A nanobody against a LysR family transcriptional regulator

We start with a 122-residue nanobody that meets its target through all three CDR loops. The target is a LysR family transcriptional regulator from Gammaproteobacteria, possibly just one domain of it. Every structure and binding effect you will see is computed, and nothing has been measured.

Target sequence: MIQLHDVDLKLLRVFTTIVRCGGFSAAQAALNAGQSTISEQMTHLETRLGVKLCQRGRSGFRLTEQGVAIHEATLRLLSAVV

Starting nanobody: QVQLQESGGGLVQAGGSLRLSCAASGTISYIIAAGWYRQAPGKEREFVATIVGEINTNYADSVKGRFTISRDNAKNTVYLQMNSLKPEDTAVYYCAVSEVSSARSEDDFDYWGQGTQVTVSS

This is the structural model for those sequences.
Amino acid sequence: MIQLHDVDLKLLRVFTTIVRCGGFSAAQAALNAGQSTISEQMTHLETRLGVKLCQRGRSGFRLTEQGVAIHEATLRLLSAVV
Amino acid sequence: QVQLQESGGGLVQAGGSLRLSCAASGTISYIIAAGWYRQAPGKEREFVATIVGEINTNYADSVKGRFTISRDNAKNTVYLQMNSLKPEDTAVYYCAVSEVSSARSEDDFDYWGQGTQVTVSS
Repeated sequence: MIQLHDVDLKLLRVFTTIVRCGGFSAAQAALNAGQSTISEQMTHLETRLGVKLCQRGRSGFRLTEQGVAIHEATLRLLSAVV
Repeated sequence: QVQLQESGGGLVQAGGSLRLSCAASGTISYIIAAGWYRQAPGKEREFVATIVGEINTNYADSVKGRFTISRDNAKNTVYLQMNSLKPEDTAVYYCAVSEVSSARSEDDFDYWGQGTQVTVSS
């Protein structure tokens, strides 16, 4: 049984904020955090879920197939609790 | 796999407004960045506006305050609202999209529309 922790919701919100802002650097103000902290939080989320959500490179970031699915599911989840 | 269809161009008098639309089909859920470029006769294609994610916008100085880029994820559509149009805005307008978050140059975009003509009469 997978237990959902408060940190999992925080990490999912970090992920959706990165996508909404269009980047790890662009999300710094919205998350009130530095790029290294945001990157560590994304690694933590990916470890918790057991999948890669983002690929980062010279041209910025892109979503993996699992990243697209998790993003859509997270938006549905957050919309349901608002 | 992504196909782009622009619409909303046409002839308009100076001071008028137009709204361009760019409907994307195919794997739209992979698109992180979108932009608008334009090419006037005898000139090179130039940057107009970009949006990365949903809120990260950037504009050419010549259109700031007059043009607004936006998107509607439910419709997989990117928009360019063009207000206070001038004759120098006359050009073919191209929509472009990318699966990556970089939008610093034309080379960052993977897919391009065929363009829509905007003509602003004086």

Residues are numbered sequentially along each chain, without an antibody numbering scheme. In the nanobody's CDR1, Tyr30 rests on the target's Val68, and Ile32 on its Phe61 and Leu63. In CDR2, Val52 lies against the target's Gly22, while Glu54 and Ile55 make backbone hydrogen bonds with Arg20, at the end of a target helix.

CDR3 follows a loop and strand of the target. Its Glu99 forms a salt bridge with Arg62, Val100 packs against Ser59 and Arg62, and Ser101 and Ser102 hydrogen-bond to the backbone of Phe61 and Ser59, respectively. This design is our first lead, and each new one is built from the current lead and compared with it.

Design 1. We swap E54Y in CDR2, and the design ranks far worse. Glu54 lies against the target's Arg20 and shares a backbone hydrogen bond with it. With tyrosine there, the nanobody has no reliable modelled pose, so we cannot read its contacts. Trading a flexible acid for a bulky, neutral ring may be costly beside a positively charged arginine.

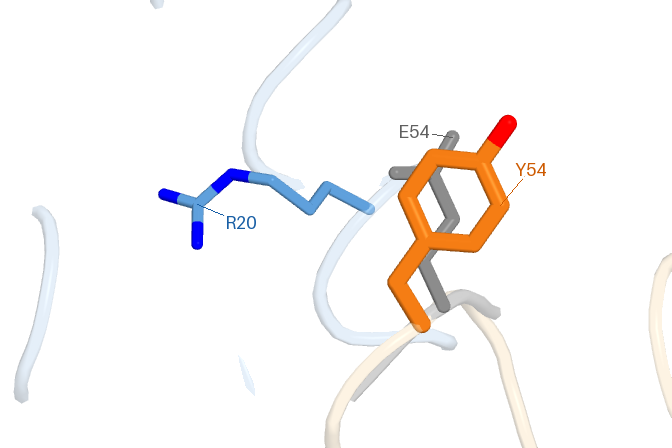
E54Y beside the target's Arg20, with the variant laid onto the earlier pose; in close-ups the old side chain is gray, the new one orange and target residues blue. In every panel, a dashed line is a polar contact in that particular model; the discussion ignores those that don't recur across predictions.

Design 2. S101T, in CDR3, gives a much poorer predicted binder. Ser101 packs against the target's Phe61 and hydrogen-bonds to its backbone through both main chain and side chain. Threonine keeps the hydroxyl and adds only a methyl group, yet no dependable pose emerges. Perhaps a branch so near the backbone is awkward where the two chains run close together.

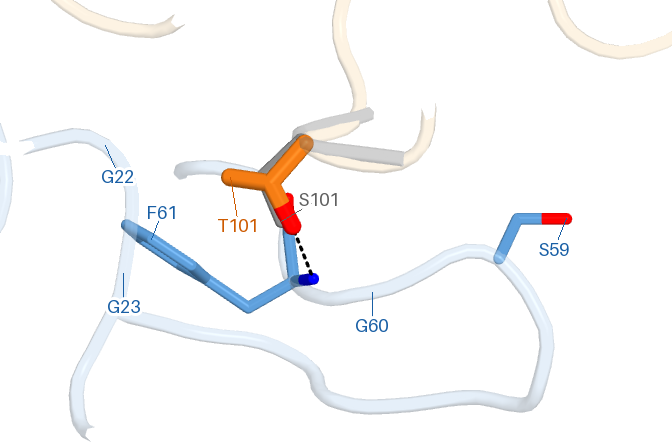
S101T with the target's Gly22, Gly23, Ser59, Gly60 and Phe61.

Design 3. Next come I32F in CDR1 and V52L in CDR2, and together they rank worse. Where Ile32 touches the target's Phe61 and Leu63, the phenylalanine also reaches Val19, Gly22 and Arg62. Leu52 stays on Gly22, as the valine does, and the nanobody's Val100 picks up Gly60. So wider contact need not mean a better fit. The larger side chains may crowd the site, though we cannot tell which swap is responsible.

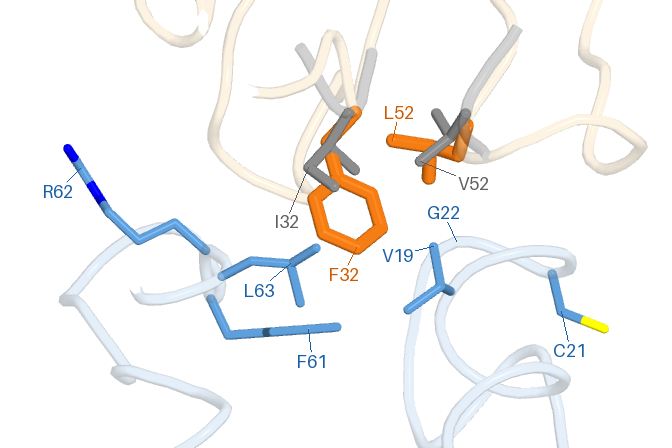
I32F and V52L among the target's Val19, Gly22, Phe61, Arg62 and Leu63.

Design 4. With Y30R in CDR1 and S101D in CDR3, the design ranks far worse. In the current lead, Tyr30 covers the target's Val68 and Ser101 is bonded to Phe61, but the variant cannot be placed with confidence. Arginine seems a poor substitute for an aromatic ring on a hydrophobic helix surface. Still, this pair alone cannot tell us which swap carries the cost.

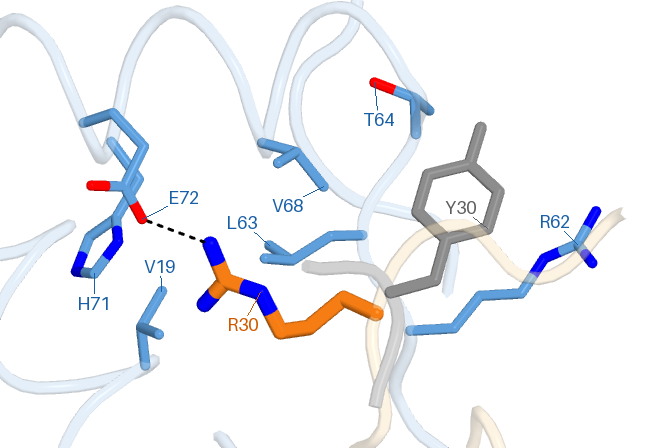
Y30R near the target's Val19, Leu63, Val68 and His71.

Design 5. Pairing S29R in CDR1 with E54Q in CDR2 also makes a much poorer predicted binder. Ser29 only grazes the target's Val68, and Glu54 sits against Arg20. Once they change, the pose is too uncertain to interpret. Glutamine keeps roughly the shape of glutamate but loses its charge, as tyrosine does, which hints that the acid matters. The long, charged Arg29 could equally be the trouble.

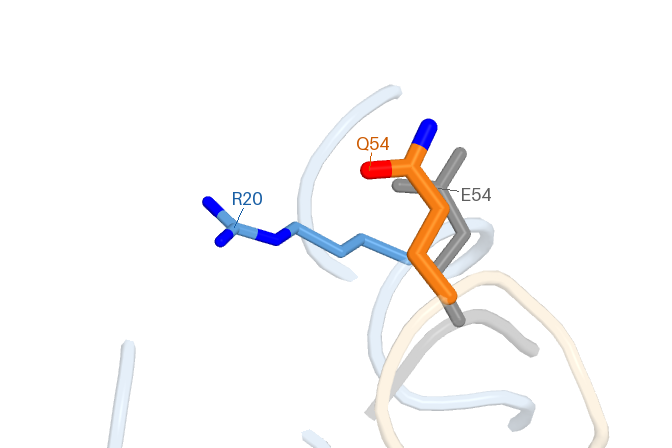
E54Q next to the target's Arg20.

Design 6. Now take S29V in CDR1 and S102N in CDR3. This design ranks better and becomes the current lead. Ser29 hardly reaches the target, whereas Val29 packs against Glu65, on a target helix. Asn102 keeps the serine's backbone hydrogen bond and packing with the target's Ser59. The valine's added packing is a plausible benefit, and a compact polar residue seems to suit the loop, but the credit belongs to the pair. Both swaps go forward.

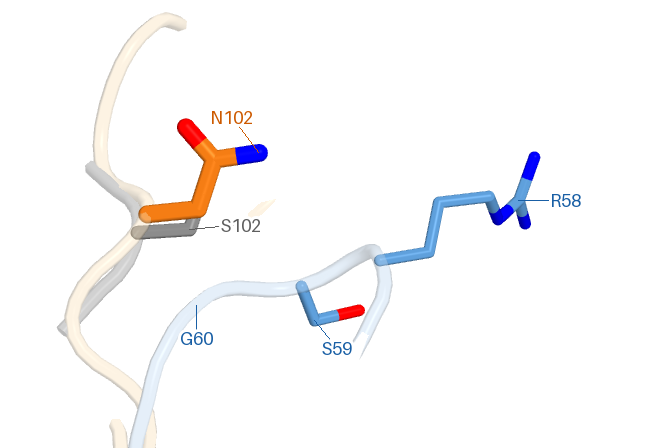
S102N beside the target's Arg58, Ser59 and Gly60.

Design 7. The CDR2 swap I55D ranks far worse. Ile55 packs against the target's Arg20 and Cys21. Aspartate keeps the backbone bond and packing with Arg20 and even adds a salt bridge, but it loses Cys21. Over in CDR3, Asn102 trades its backbone-to-backbone bond with Ser59 for a side-chain one. The likely lesson is that an exposed salt bridge does not repay the loss of hydrophobic packing here.

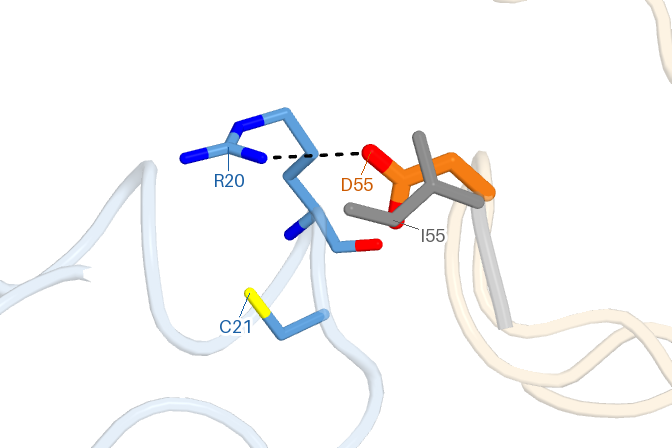
I55D with the target's Arg20 and Cys21.

Design 8. Changing both V29T and N102L yields a much poorer predicted binder. The whole pose shifts. Thr29 meets the target's Glu72 instead of Glu65, and Leu102 bonds and packs with Phe61 instead of Ser59. The nanobody's Tyr30 slides from Leu63 and Val68 to His71 and Leu75, while Ile32 loses Phe61. CDR3 appears to have slipped along the target strand, though neither swap can be singled out as the cause.

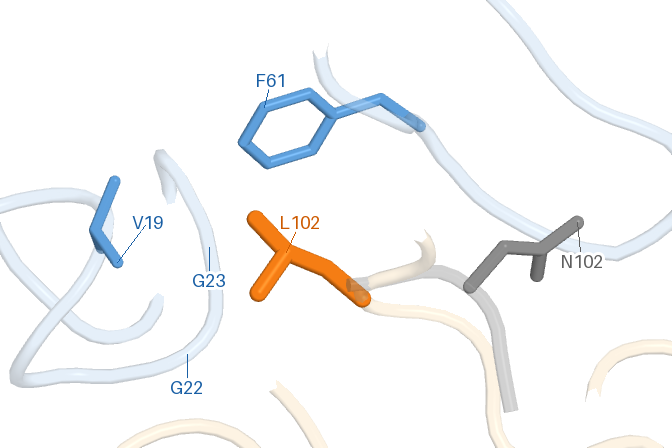
N102L near the target's Val19, Gly22, Gly23 and Phe61, with the old binder laid onto the new pose.

Design 9. D110E, further along CDR3, ranks about the same. Asp110 has no lasting contact with the target, and the longer glutamate reaches Arg62 to form a salt bridge. That arginine already has a partner in the nanobody's Glu99, which may be why another acid adds so little. We keep the current lead.

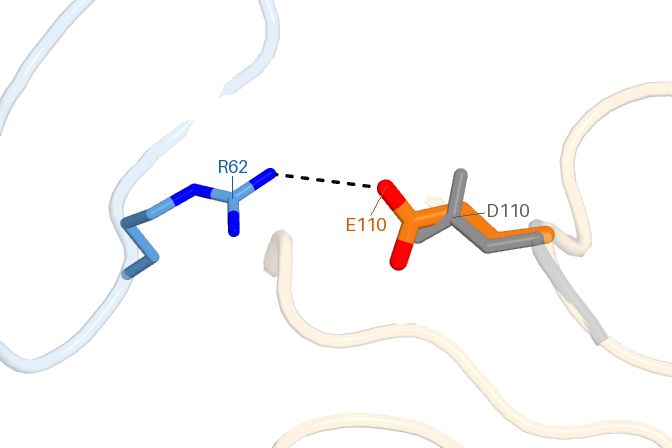
D110E and the target's Arg62.

Design 10. We combine I32L with S101T, and the result ranks far worse. Leu32 keeps the isoleucine's contact with the target's Phe61 and adds Arg62. Thr101 retains the serine's hydrogen bonds to Phe61 and also presses on Gly22. The contacts show no obvious loss. Since threonine also fares badly alone in design 2, it is the natural suspect, but the leucine may contribute.

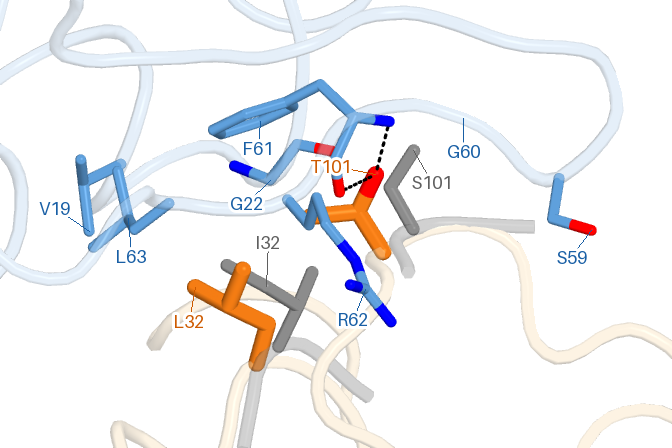
S101T and I32L with the target's Gly22, Phe61, Arg62 and Leu63.

Design 11. On its own, N102Y makes a much poorer predicted binder. Tyrosine preserves the asparagine's backbone bond and packing with the target's Ser59. Elsewhere, the nanobody's Val100 loses Arg62 and Val29 gains Val68, modest changes that hardly explain so large a drop. Taken with the leucine in design 8, this suggests that bulky, less polar side chains suit this loop poorly.

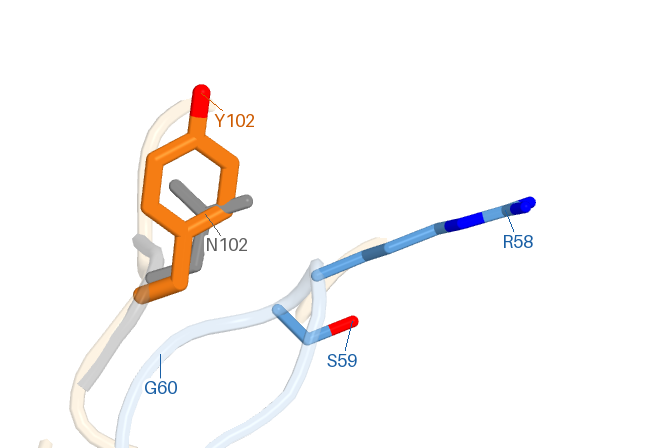
N102Y beside the target's Arg58, Ser59 and Gly60.

Design 12. Here S101D comes alone, and predicted binding is essentially unchanged. Aspartate keeps the serine's hydrogen bonds and packing with the target's Phe61 and adds Gly23. The nanobody's Glu54 gains a hydrogen bond to His71, while Asn102 loses its backbone bond to Ser59. Position 101 thus seems to accept a small polar residue without threonine's early branch. That points toward Y30R as the problem in design 4, although the lead has changed since then. Serine stays.

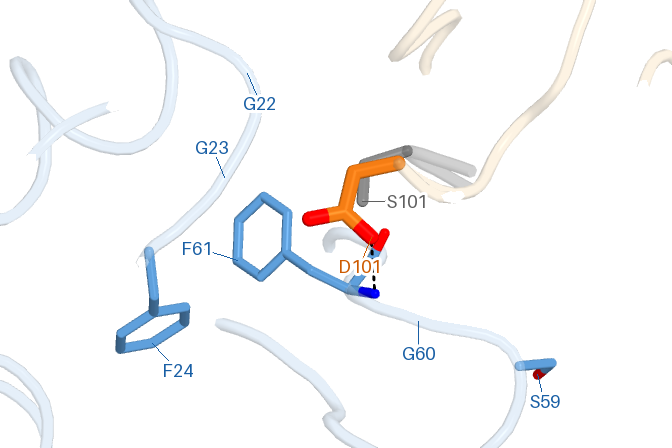
S101D with the target's Gly22, Gly23, Ser59 and Phe61.

Design 13. The swaps V29I and I55F together rank worse. Ile29 packs against the target's Glu65 just as valine does. Phe55 still touches Arg20, but it gives up the isoleucine's backbone bond there and its contact with Cys21. A new salt bridge from the nanobody's Glu54 to Arg20 apparently fails to compensate. The visible losses are at position 55, though the pairing leaves some doubt.

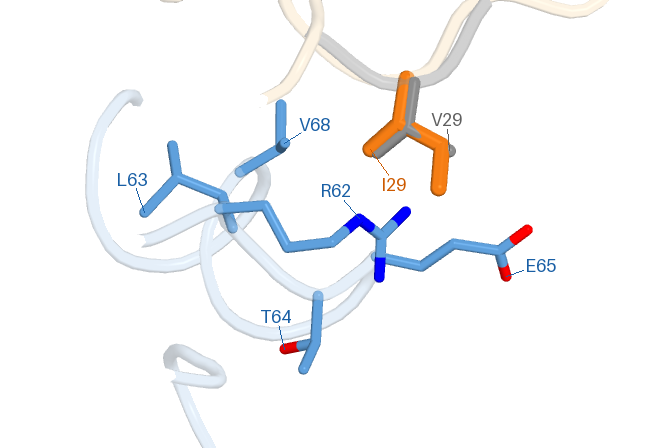
V29I near the target's Leu63, Thr64, Glu65 and Val68.

Design 14. V100G, in CDR3, gives a better predicted binder and becomes the current lead. Valine packs against the target's Ser59 and Arg62, whereas glycine only brushes those residues and Phe61. But look at its neighbours: Ser101 gains a backbone hydrogen bond with Ser59, and Asn102 now bonds to the backbone of Arg58. Removing the side chain probably gives CDR3 the room or flexibility to settle against the target's loop.

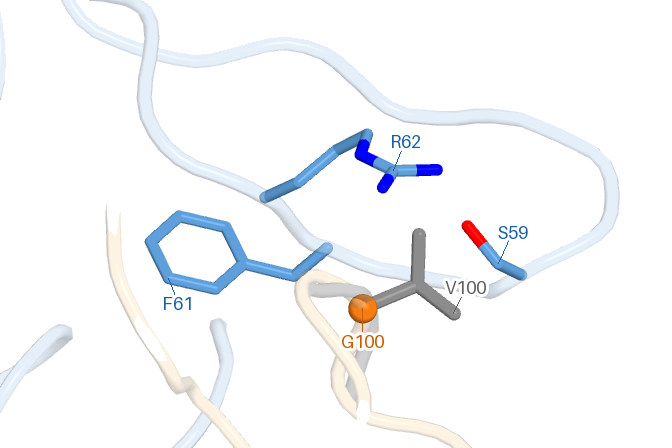
V100G with the target's Ser59, Phe61 and Arg62.

Design 15. With I55L, the design ranks worse. Isoleucine packs against the target's Arg20 and Cys21 and holds a backbone bond to Arg20. Leucine makes only glancing contact with them, and the bond is gone. These side chains are isomers, so hydrophobicity alone is not enough. Branching next to the backbone may be what fits this spot.

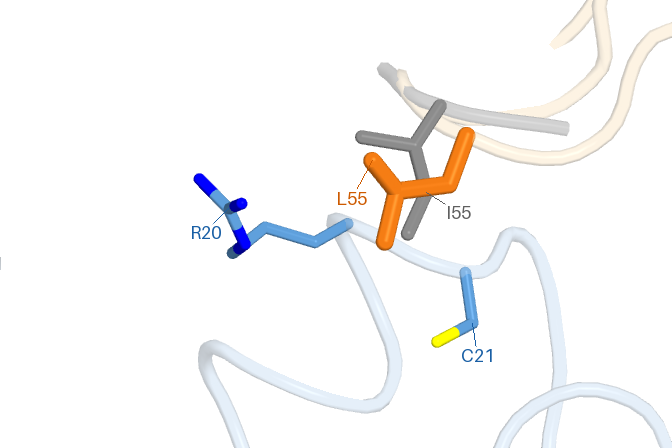
I55L beside the target's Arg20 and Cys21.

Design 16. F109W, in CDR3, leaves the ranking about where it is. Neither the phenylalanine nor the tryptophan makes steady contact with the target. The neighbouring Asp110 gains a salt bridge to the target's Arg62, and as in design 9, that extra pairing brings no clear benefit. The current lead stands.

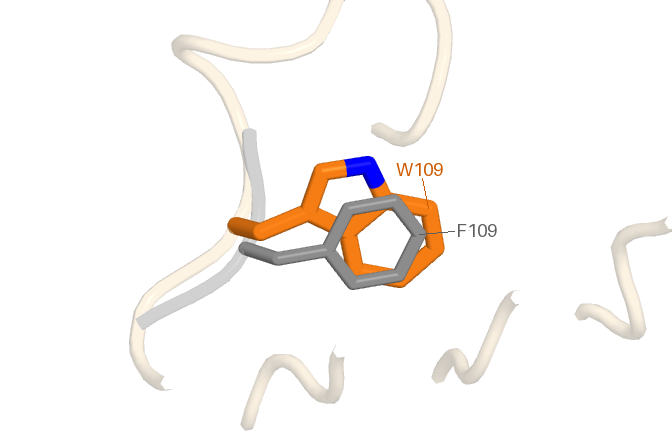
F109W, with no target residue close enough to be drawn.

Design 17. We swap I55V in CDR2 and E106Q in CDR3, and the design ranks about level with the current lead. Valine keeps the isoleucine's backbone bond to the target's Arg20 and its packing on Arg20 and Cys21. Position 106 has no stable contact before or after. Valine branches where isoleucine does, which supports our reading of position 55. Neither swap is carried forward.

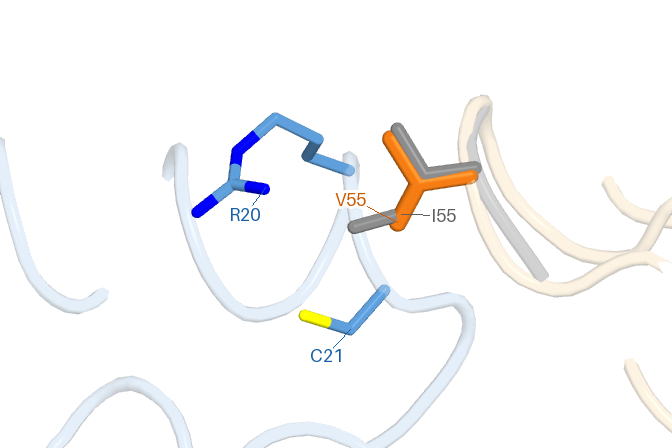
I55V with the target's Arg20 and Cys21.

The best overall is design 14, which carries S29V, V100G and S102N. It ranks far better than the start, and its predicted interface is moderately confident.

Final nanobody: QVQLQESGGGLVQAGGSLRLSCAASGTIVYIIAAGWYRQAPGKEREFVATIVGEINTNYADSVKGRFTISRDNAKNTVYLQMNSLKPEDTAVYYCAVSEGSNARSEDDFDYWGQGTQVTVSS

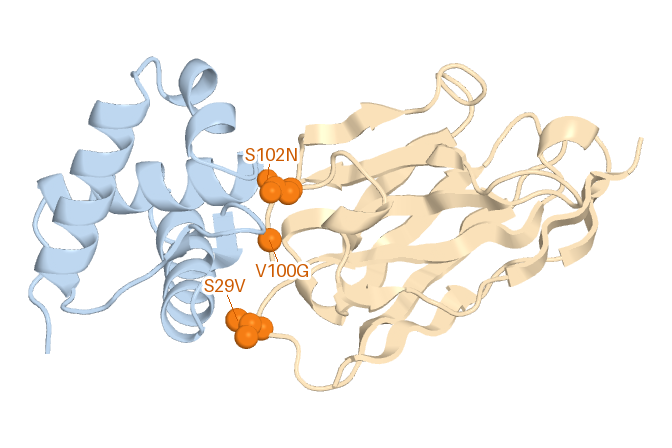
The whole final complex, with the target pale blue, the binder pale orange and the side chains that differ from the start as orange spheres.

So what does this target want? The predictions favor a CDR3 that hydrogen-bonds closely to the target's backbone at Arg58, Ser59 and Phe61. That means glycine at nanobody position 100, serine or aspartate at 101 and a compact polar residue such as asparagine at 102. Glu99, never varied here, supplies the salt bridge to Arg62.

In CDR2, they favor keeping glutamate at 54 and isoleucine or valine at 55, against the target's Arg20 and Cys21, with Val52 on Gly22. In CDR1, they favor Val29 on Glu65, Tyr30 over Val19, Leu63 and Val68, and Ile32 on Phe61, although these CDR1 positions and Val52 are only tested in paired swaps.

The predictions argue against tyrosine at 54, threonine at 101, bulk at 102, and aspartate or leucine at 55, and more tentatively against arginine at 29 or 30. Extra salt bridges bring no clear predicted gain. What the models seem to reward is side chains shaped to let the two backbones meet.